The binder covered a mostly helical surface on its target, Mobilization protein. One stretch of that surface offered aromatic and aliphatic side chains alongside charged and polar ones, and a second, largely hydrophobic stretch lay near the end of the chain.

Target sequence: MSQSRHPDARIEELTAKKAQLDAQIAALDARRRLAQKKDEDRLKWLLGTLVFDRLSAEPALQSIVRRDLPDRLTQRDRDRGLWQILFPDTQEDRS

The binder was a nanobody (VHH) of 113 residues, numbered here sequentially and not by an antibody scheme.

Starting design: DVQLVESGGGLVQPGGSLRLSCAASESISSILSMAWYRQGPGEQRELVAVIVREVLGMYADSVKGRFTISRDNAKNMVYLLMSNLRPEDTAVYYCNRASRGPWGQGTQVTVSS

Computed backbone of the complex, before any changes:
Amino acid sequence: MSQSRHPDARIEELTAKKAQLDAQIAALDARRRLAQKKDEDRLKWLLGTLVFDRLSAEPALQSIVRRDLPDRLTQRDRDRGLWQILFPDTQEDRS
Amino acid sequence: DVQLVESGGGLVQPGGSLRLSCAASESISSILSMAWYRQGPGEQRELVAVIVREVLGMYADSVKGRFTISRDNAKNMVYLLMSNLRPEDTAVYYCNRASRGPWGQGTQVTVSS
């Protein structure tokens, strides 16, 4: 290998190393985002199934959901009947 | 107490299908959600699928796209349709009312070539 410290050759070498490192960072970031999404989806599954398990038997939980869920629903959610899945034959409490 | 009796298990080749049934001793129409669990050899029982009312099925990631839960409140039945079965699906399968009540004997599913 040449031991020349010619500026053009050194710049080209460093540019290639930077490109390699940028690619490695991008790959790691993609893996991190995928892992984060898996954790989010797992928590939604766990918490959602827990709520469905307890909702019909826990008056305190029913009260919280009936009070707070309407603020989270869009009109599309209402049109799909999501409220009625949880609380058949009832209406939302209005704020 | 509601008694739940699982059936429909068996030995099947990889890629095969089975339909599990769960018969309830009393009306289940007032129970918001029903579930299937499974327990493999030396493993903890794990939640596989949940059905809310007769409408919304939800699934563990390991079975999404392959399993379908349903229930028929008029017949007091819960079902699990399993497709494209894999060796790792080998387990005793249990029906339950979402972690409530006693567990039945379950039904064995064995996926082996």

All structures and effects on binding described here came from computation, and none was measured.

At the start, the binder's CDR2 and framework Leu47 covered the target's Trp45, Thr49 and Phe52, with CDR2 also reaching Ile85, Leu86 and Pro88. CDR1 met Phe52 and Leu55, while CDR3 lay near Asp53 and Arg54. Every change below was made in the binder.

## Mutant 1: Leu32Ile and Arg97Trp

Leu32 in CDR1 rested against the target's Phe52 and Leu55, while Arg97 in CDR3 only grazed Asp53. The mutant was predicted to bind more tightly than the starting design, and both changes were kept.

Ile32 held on to Leu55 and made a backbone hydrogen bond to the target's Ser56. Trp97 packed against that same serine, and the binder's Ala98 gained a backbone hydrogen bond to Asp53. A broad ring may have covered this surface better than a flexible arginine, though the two changes shared the credit.

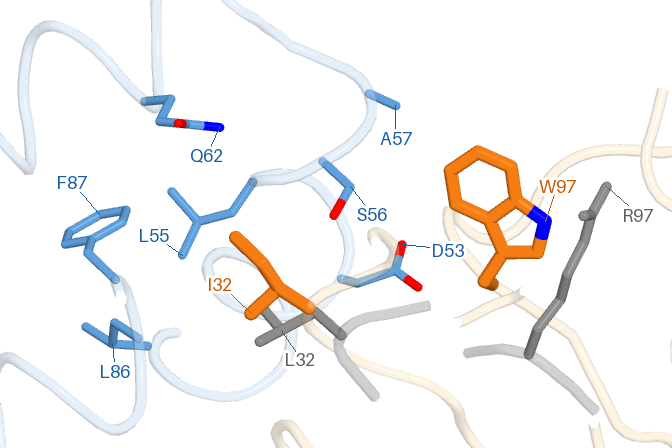
Leu32Ile and Arg97Trp near the target's Asp53, Leu55 and Ser56, with old side chains gray, new ones orange and target residues blue. These views use one predicted model apiece and draw its polar contacts as dashes; the text goes by what most predictions agree on, which may be fewer bonds.

## Mutant 2: Ile32Leu and Arg53Pro

Position 32, touching the target's Leu55 and Ser56, went back to leucine. Arg53 in CDR2 had hydrogen-bonded to the backbone of the target's Ile85 and Leu86 and packed against Ile85 and Pro88. In silico, this pair underperformed the best design so far by a wide margin.

No reliable pose emerged. Leucine had been tolerated in the starting design, so suspicion fell on proline, which cannot donate hydrogen bonds and restricts the loop's backbone.

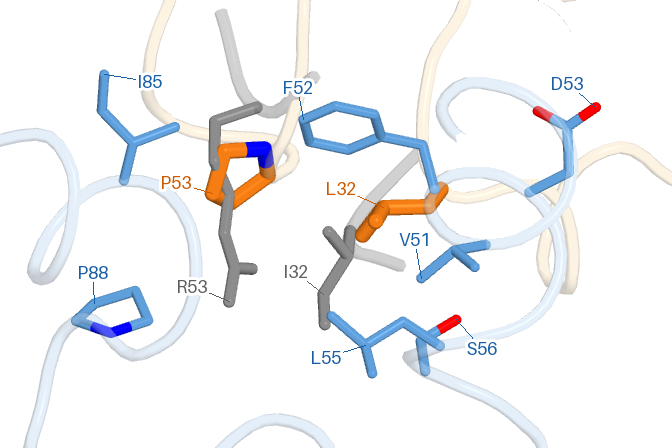
Ile32Leu and Arg53Pro with the target's Phe52, Leu55, Ile85 and Pro88.

## Mutant 3: Arg53Lys and Arg100Val

Lysine replaced the arginine that bonded to the backbone of the target's Ile85 and Leu86, and valine replaced CDR3's Arg100, which just brushed Ala57. Predicted binding was weaker.

Lys53 still packed against Pro88 but lost the hydrogen bonds, and Val100 hardly reached the target's Arg54. Positive charge alone was probably not enough at position 53, since arginine's longer, forked side chain can reach two backbone carbonyls more easily.

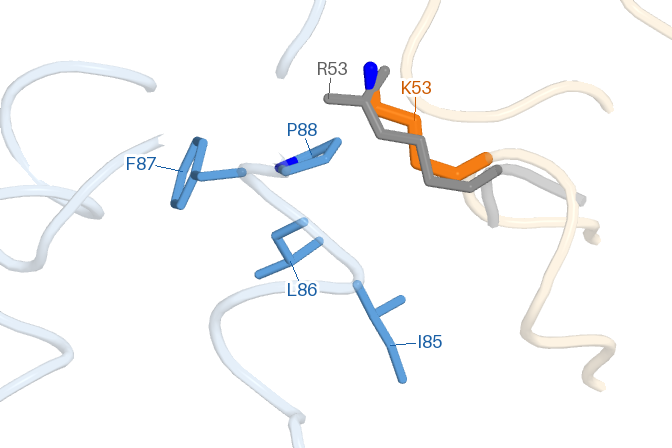
Arg53Lys beside the target's Ile85, Leu86 and Pro88.

## Mutant 4: Ser30Gln

Ser30 in CDR1 made only glancing contact with the target's Ser56. Predicted binding was essentially unchanged, and the serine stayed. Glutamine touched Ser56 just as lightly, suggesting that its extra length found nothing to engage.

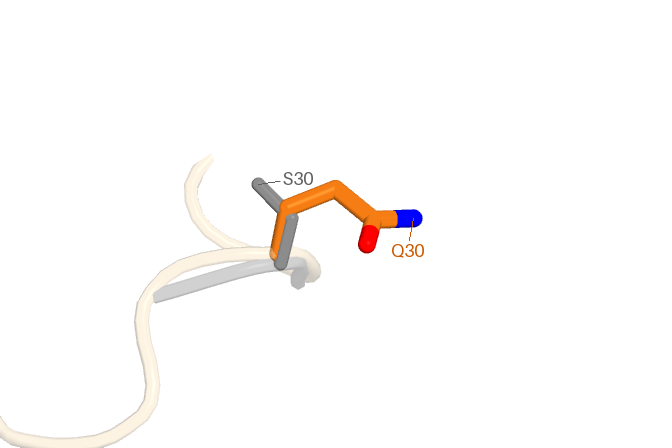
Ser30Gln, with no target residue near enough to be drawn.

## Mutant 5: Ser33His and Tyr59Val

Ser33 in CDR1 sat against the target's Phe52, and Tyr59 in CDR2 skimmed Trp45. The mutant was predicted to bind much more weakly, and it could not be placed on the target with confidence. Histidine may have been too large for the serine's space, although this pair alone could not show which change was responsible.

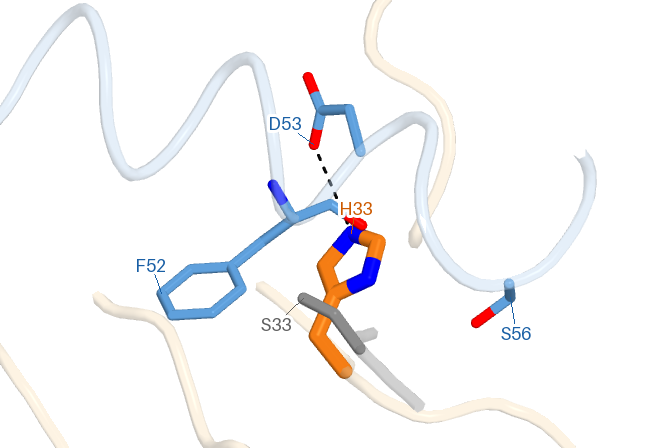
Ser33His near the target's Phe52, Asp53 and Ser56.

## Mutant 6: Ser33Tyr

This time the serine against the target's Phe52 was changed alone. The mutant underperformed badly in silico, again without a dependable pose. One bulky residue here was enough to upset the modelled complex, most likely because there was no room for a ring.

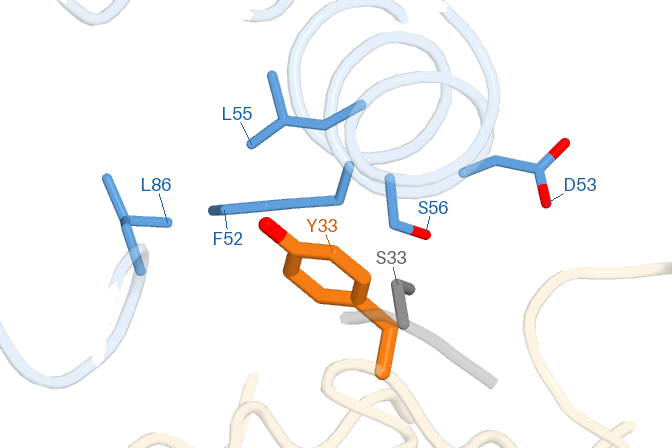
Ser33Tyr among the target's Phe52, Asp53, Leu55 and Ser56.

## Mutant 7: Arg53Lys and Ser99Tyr

Lysine again replaced the arginine bonded to the target's Ile85 and Leu86. Ser99 in CDR3 had hydrogen-bonded to the target's Asp53 through both backbone and side chain. The combination was predicted to bind more weakly.

Lys53 kept only Pro88, and Tyr99 scarcely touched Asp53 and Arg54. The binder's Ile32 gained packing against Ser56, and its Ser33 bonded to the backbone of Phe52, but these apparently did not make up for hydrogen bonds lost at two sites.

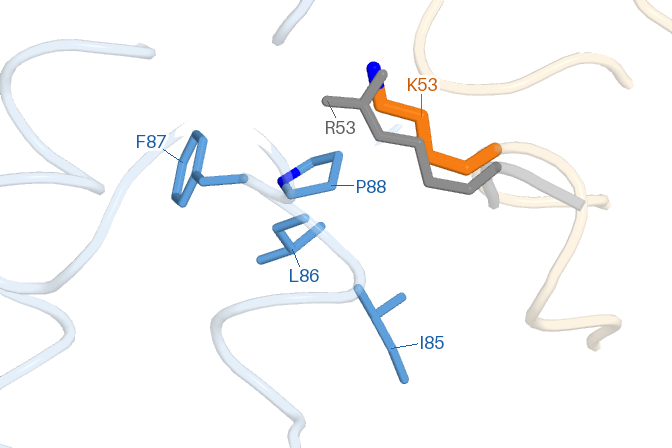
Arg53Lys facing the target's Ile85, Leu86, Phe87 and Pro88.

## Mutant 8: Ser33Ile and Val52Thr

The binder's Ser33 and its CDR2 residue Val52 both leaned on the target's Phe52. Changing them together brought a large drop in predicted binding and left the pose uncertain. Isoleucine may have crowded position 33, while threonine put a hydroxyl where a methyl had suited the aromatic neighbour. Either could have contributed.

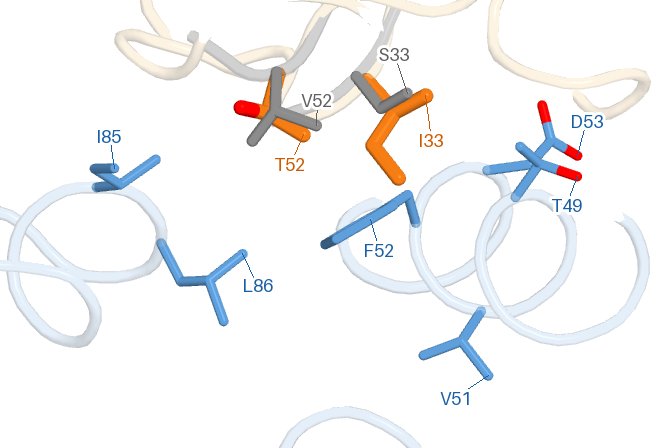
Ser33Ile and Val52Thr laid onto the earlier design's pose, near the target's Thr49, Phe52 and Ile85.

## Mutant 9: Val52Leu and Tyr59Phe

Val52 packed against the target's Phe52, while Tyr59 made slight contact with Trp45. This mutant outperformed the best design so far in silico, and both changes were carried forward.

Leu52 reached Ile85 as well as Phe52, and the binder's Leu56 also came to rest on Ile85. Phe59 remained marginal. The contacts suggested that one extra carbon let leucine bridge the target's two hydrophobic stretches, though it was not tested alone.

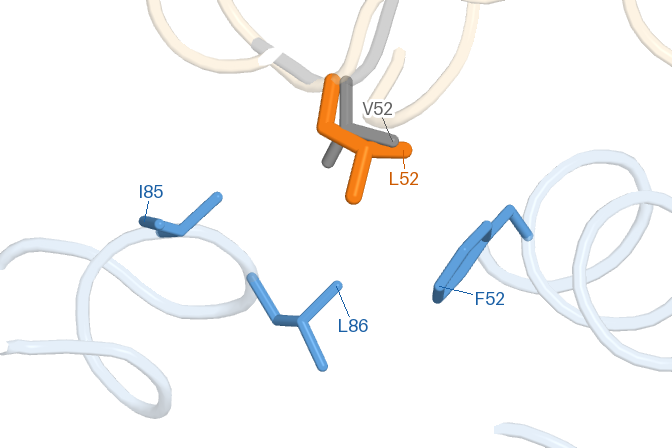
Val52Leu with the target's Phe52, Ile85 and Leu86.

## Mutant 10: Leu52Arg and Ala98Tyr

Leu52 now spanned the target's Phe52 and Ile85, and Ala98 in CDR3 made backbone hydrogen bonds to Asp53 and Arg54. The mutant was predicted to bind far more weakly, with no convincing pose. Burying a charge among hydrophobic side chains is costly, which made Arg52 a plausible cause.

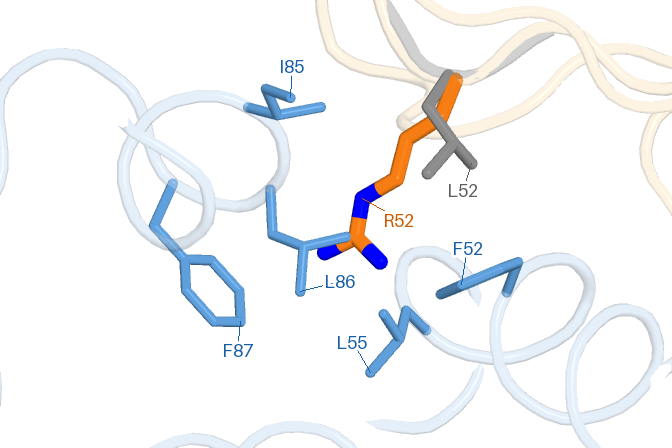
Leu52Arg laid onto the earlier design's pose, among the target's Phe52, Leu55, Ile85 and Leu86.

## Mutant 11: Leu52Phe and Phe59Trp

Two side chains grew: the leucine between the target's Phe52 and Ile85, and the phenylalanine at the edge of Trp45. The result underperformed severely in silico, and its placement was unreliable. Phenylalanine preserved the hydrophobic character of position 52 but may have been too wide and rigid, and a contribution from Trp59 could not be excluded.

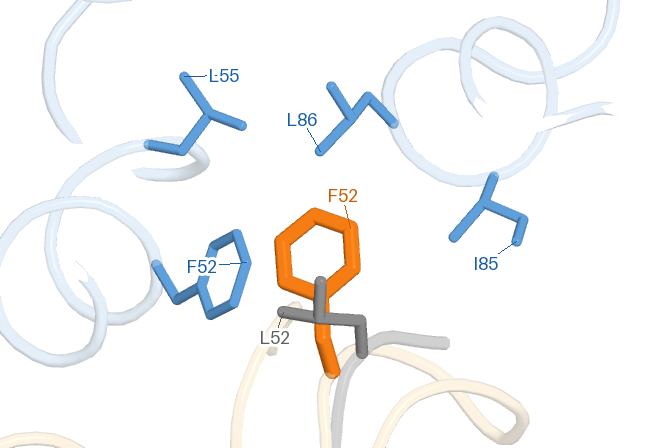
Leu52Phe next to the target's Phe52, Leu55, Ile85 and Leu86.

## Mutant 12: Ser33Asn

The serine resting on the target's Phe52 became a modestly larger polar residue. Predicted binding weakened.

Asn33 kept the Phe52 contact and added a hydrogen bond to Asp53, but the binder's Leu56 lost its packing against Ile85. Even this small increase in size may have nudged the binder out of position, costing more than the new bond returned.

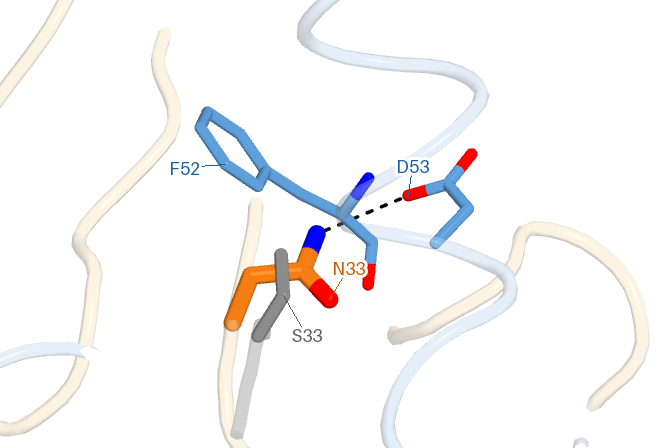
Ser33Asn beside the target's Phe52 and Asp53.

## Mutant 13: Leu52Pro and Ser99Gly

Leu52 packed against the target's Phe52 and Ile85, and Ser99 held Asp53 through hydrogen bonds. Much weaker binding was predicted, and no trustworthy complex formed. Proline could have distorted CDR2 while shortening its reach, and glycine removed a bonding hydroxyl, so both were possible causes.

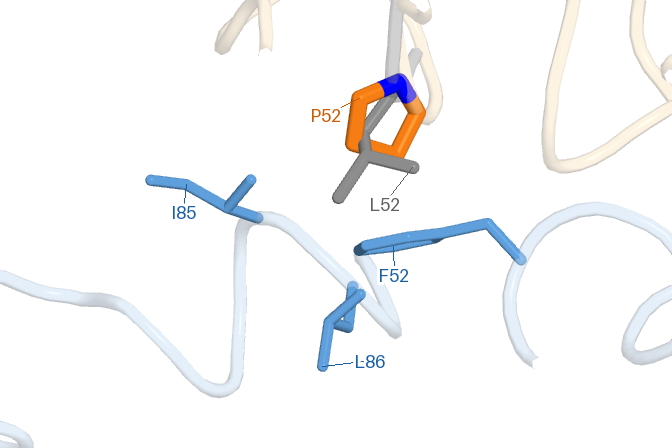
Leu52Pro near the target's Phe52, Ile85 and Leu86.

## Mutant 14: Ser30Asp and Arg53Ser

In the best design so far, Ser30 made a backbone hydrogen bond to the target's Ser56. Arg53 bonded to the backbone of Ile85 and Leu86 and touched Pro88. This mutant was predicted to bind far more weakly.

Asp30 only brushed Ser56, and Ser53 barely reached Ile85 and Pro88. Serine was presumably too short to replace arginine's bonds, although the added negative charge at position 30 may also have mattered.

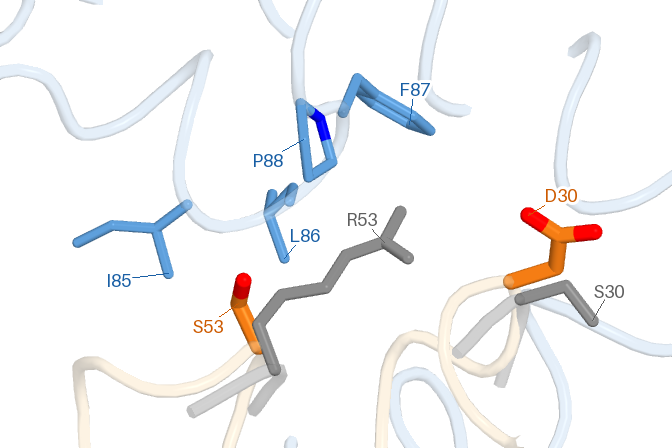
Arg53Ser and Ser30Asp, with the target's Ile85, Leu86 and Pro88.

## Mutant 15: Ala98Tyr

Ala98, whose backbone bonded to the target's Asp53 and Arg54, became tyrosine with no accompanying change. The mutant was predicted to bind more tightly and became the best design so far.

Tyr98 packed against Arg54, Ala57 and Glu58 and hydrogen-bonded to Glu58. The binder's Trp97 gained packing against Ser56, and its Arg100 against Arg54. Tyrosine seemed to suit this polar edge by offering a ring to lie along the side chains and a hydroxyl for the carboxylate. The result also pointed to Arg52 as the problem in mutant 10.

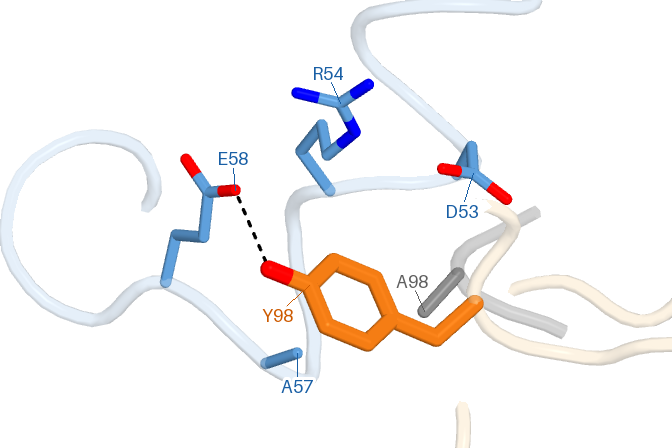
Ala98Tyr with the target's Asp53, Arg54, Ala57 and Glu58.

## Mutant 16: Phe59Val

Phe59 lay at the fringe of the target's Trp45. With valine there, the design performed about the same in silico, and phenylalanine was retained. Val59 touched Trp45 just as faintly. The ring appeared dispensable, which made His33 the likelier culprit in mutant 5.

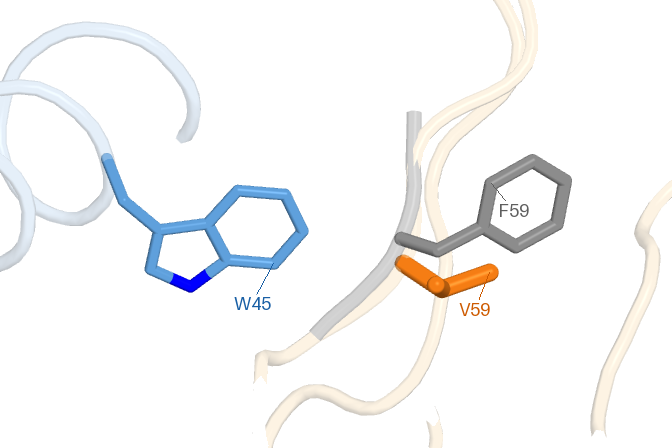
Phe59Val near the target's Trp45.

## Mutant 17: Ile32Leu and Tyr98Met

Ile32 contacted the target's Leu55 and Ser56, while Tyr98 lay along Arg54, Ala57 and Glu58. The mutant underperformed in silico.

Leu32 actually touched more, adding Phe52 and Leu86. The binder's Arg53 also gained packing against Ile85, and Ser99 a hydrogen bond to Arg54. Met98, however, made only backbone hydrogen bonds to Asp53 and Arg54, and Trp97 came away from Ser56 and Ala57. Losing the aromatic packing in CDR3 probably outweighed the gains.

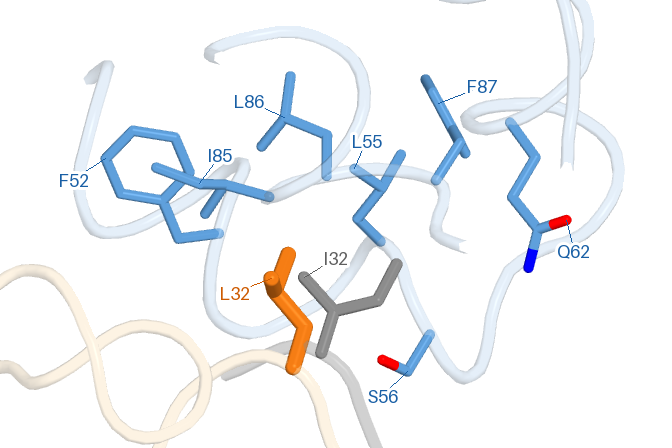
Ile32Leu among the target's Phe52, Leu55, Ser56 and Leu86.

## Mutant 18: Phe59Glu and Tyr98Leu

Phe59 grazed the target's Trp45, and Tyr98 both packed against and bonded to Glu58. Weaker binding was predicted for the pair.

Glu59 stayed peripheral, though the binder's Ala60 gained contact with Trp45. Leu98 hardly touched Asp53 and Ala57, Trp97 again lost Ser56 and Ala57, and Arg100 lost a salt bridge to Glu58. As with methionine, the pattern suggested that tyrosine had been helping to seat its CDR3 neighbours.

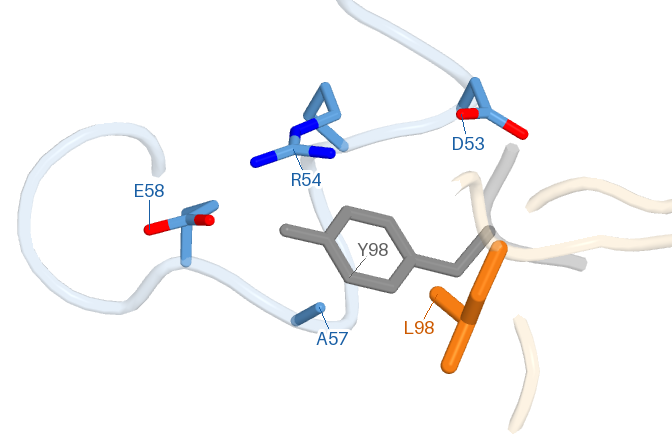
Tyr98Leu near the target's Asp53, Arg54, Ala57 and Glu58.

## What this target wants from a binder

The best design overall was mutant 15, carrying Leu32Ile, Val52Leu, Tyr59Phe, Arg97Trp and Ala98Tyr. It had a confidently modelled interface and was predicted to bind far more tightly than the starting design.

Final design: DVQLVESGGGLVQPGGSLRLSCAASESISSIISMAWYRQGPGEQRELVAVILREVLGMFADSVKGRFTISRDNAKNMVYLLMSNLRPEDTAVYYCNWYSRGPWGQGTQVTVSS

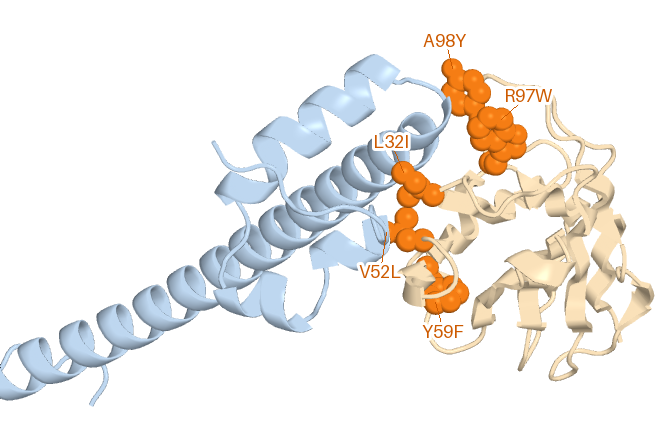
The whole final complex, with the target pale blue, the binder pale orange and side chains that differ from the start as orange spheres.

The predictions favored a closely fitted hydrophobic centre. On the binder, that meant leucine at position 52 between the target's Phe52 and Ile85, a small serine at 33, and an aliphatic residue at 32 against Leu55. The binder's Leu47, Val50, Val55 and Met58 completed the cover over Trp45, Thr49, Phe52 and Ile85, but were never varied.

Around that centre, they favored arginine at binder position 53 to bond with the backbone of the target's Ile85 and Leu86, and serine at 99 to bond with Asp53. Trp97 and Tyr98 supplied aromatic surface along the target's Arg54 to Glu58, with Arg100 adding a salt bridge to Glu58. Positions 30 and 59 tolerated glutamine and valine, respectively, without benefit.

The predictions argued against enlarging Ser33, replacing Arg53 even with lysine, or trading Tyr98 for methionine or leucine. Charged, aromatic or proline residues at position 52 also looked best avoided, although each was tested only alongside another change.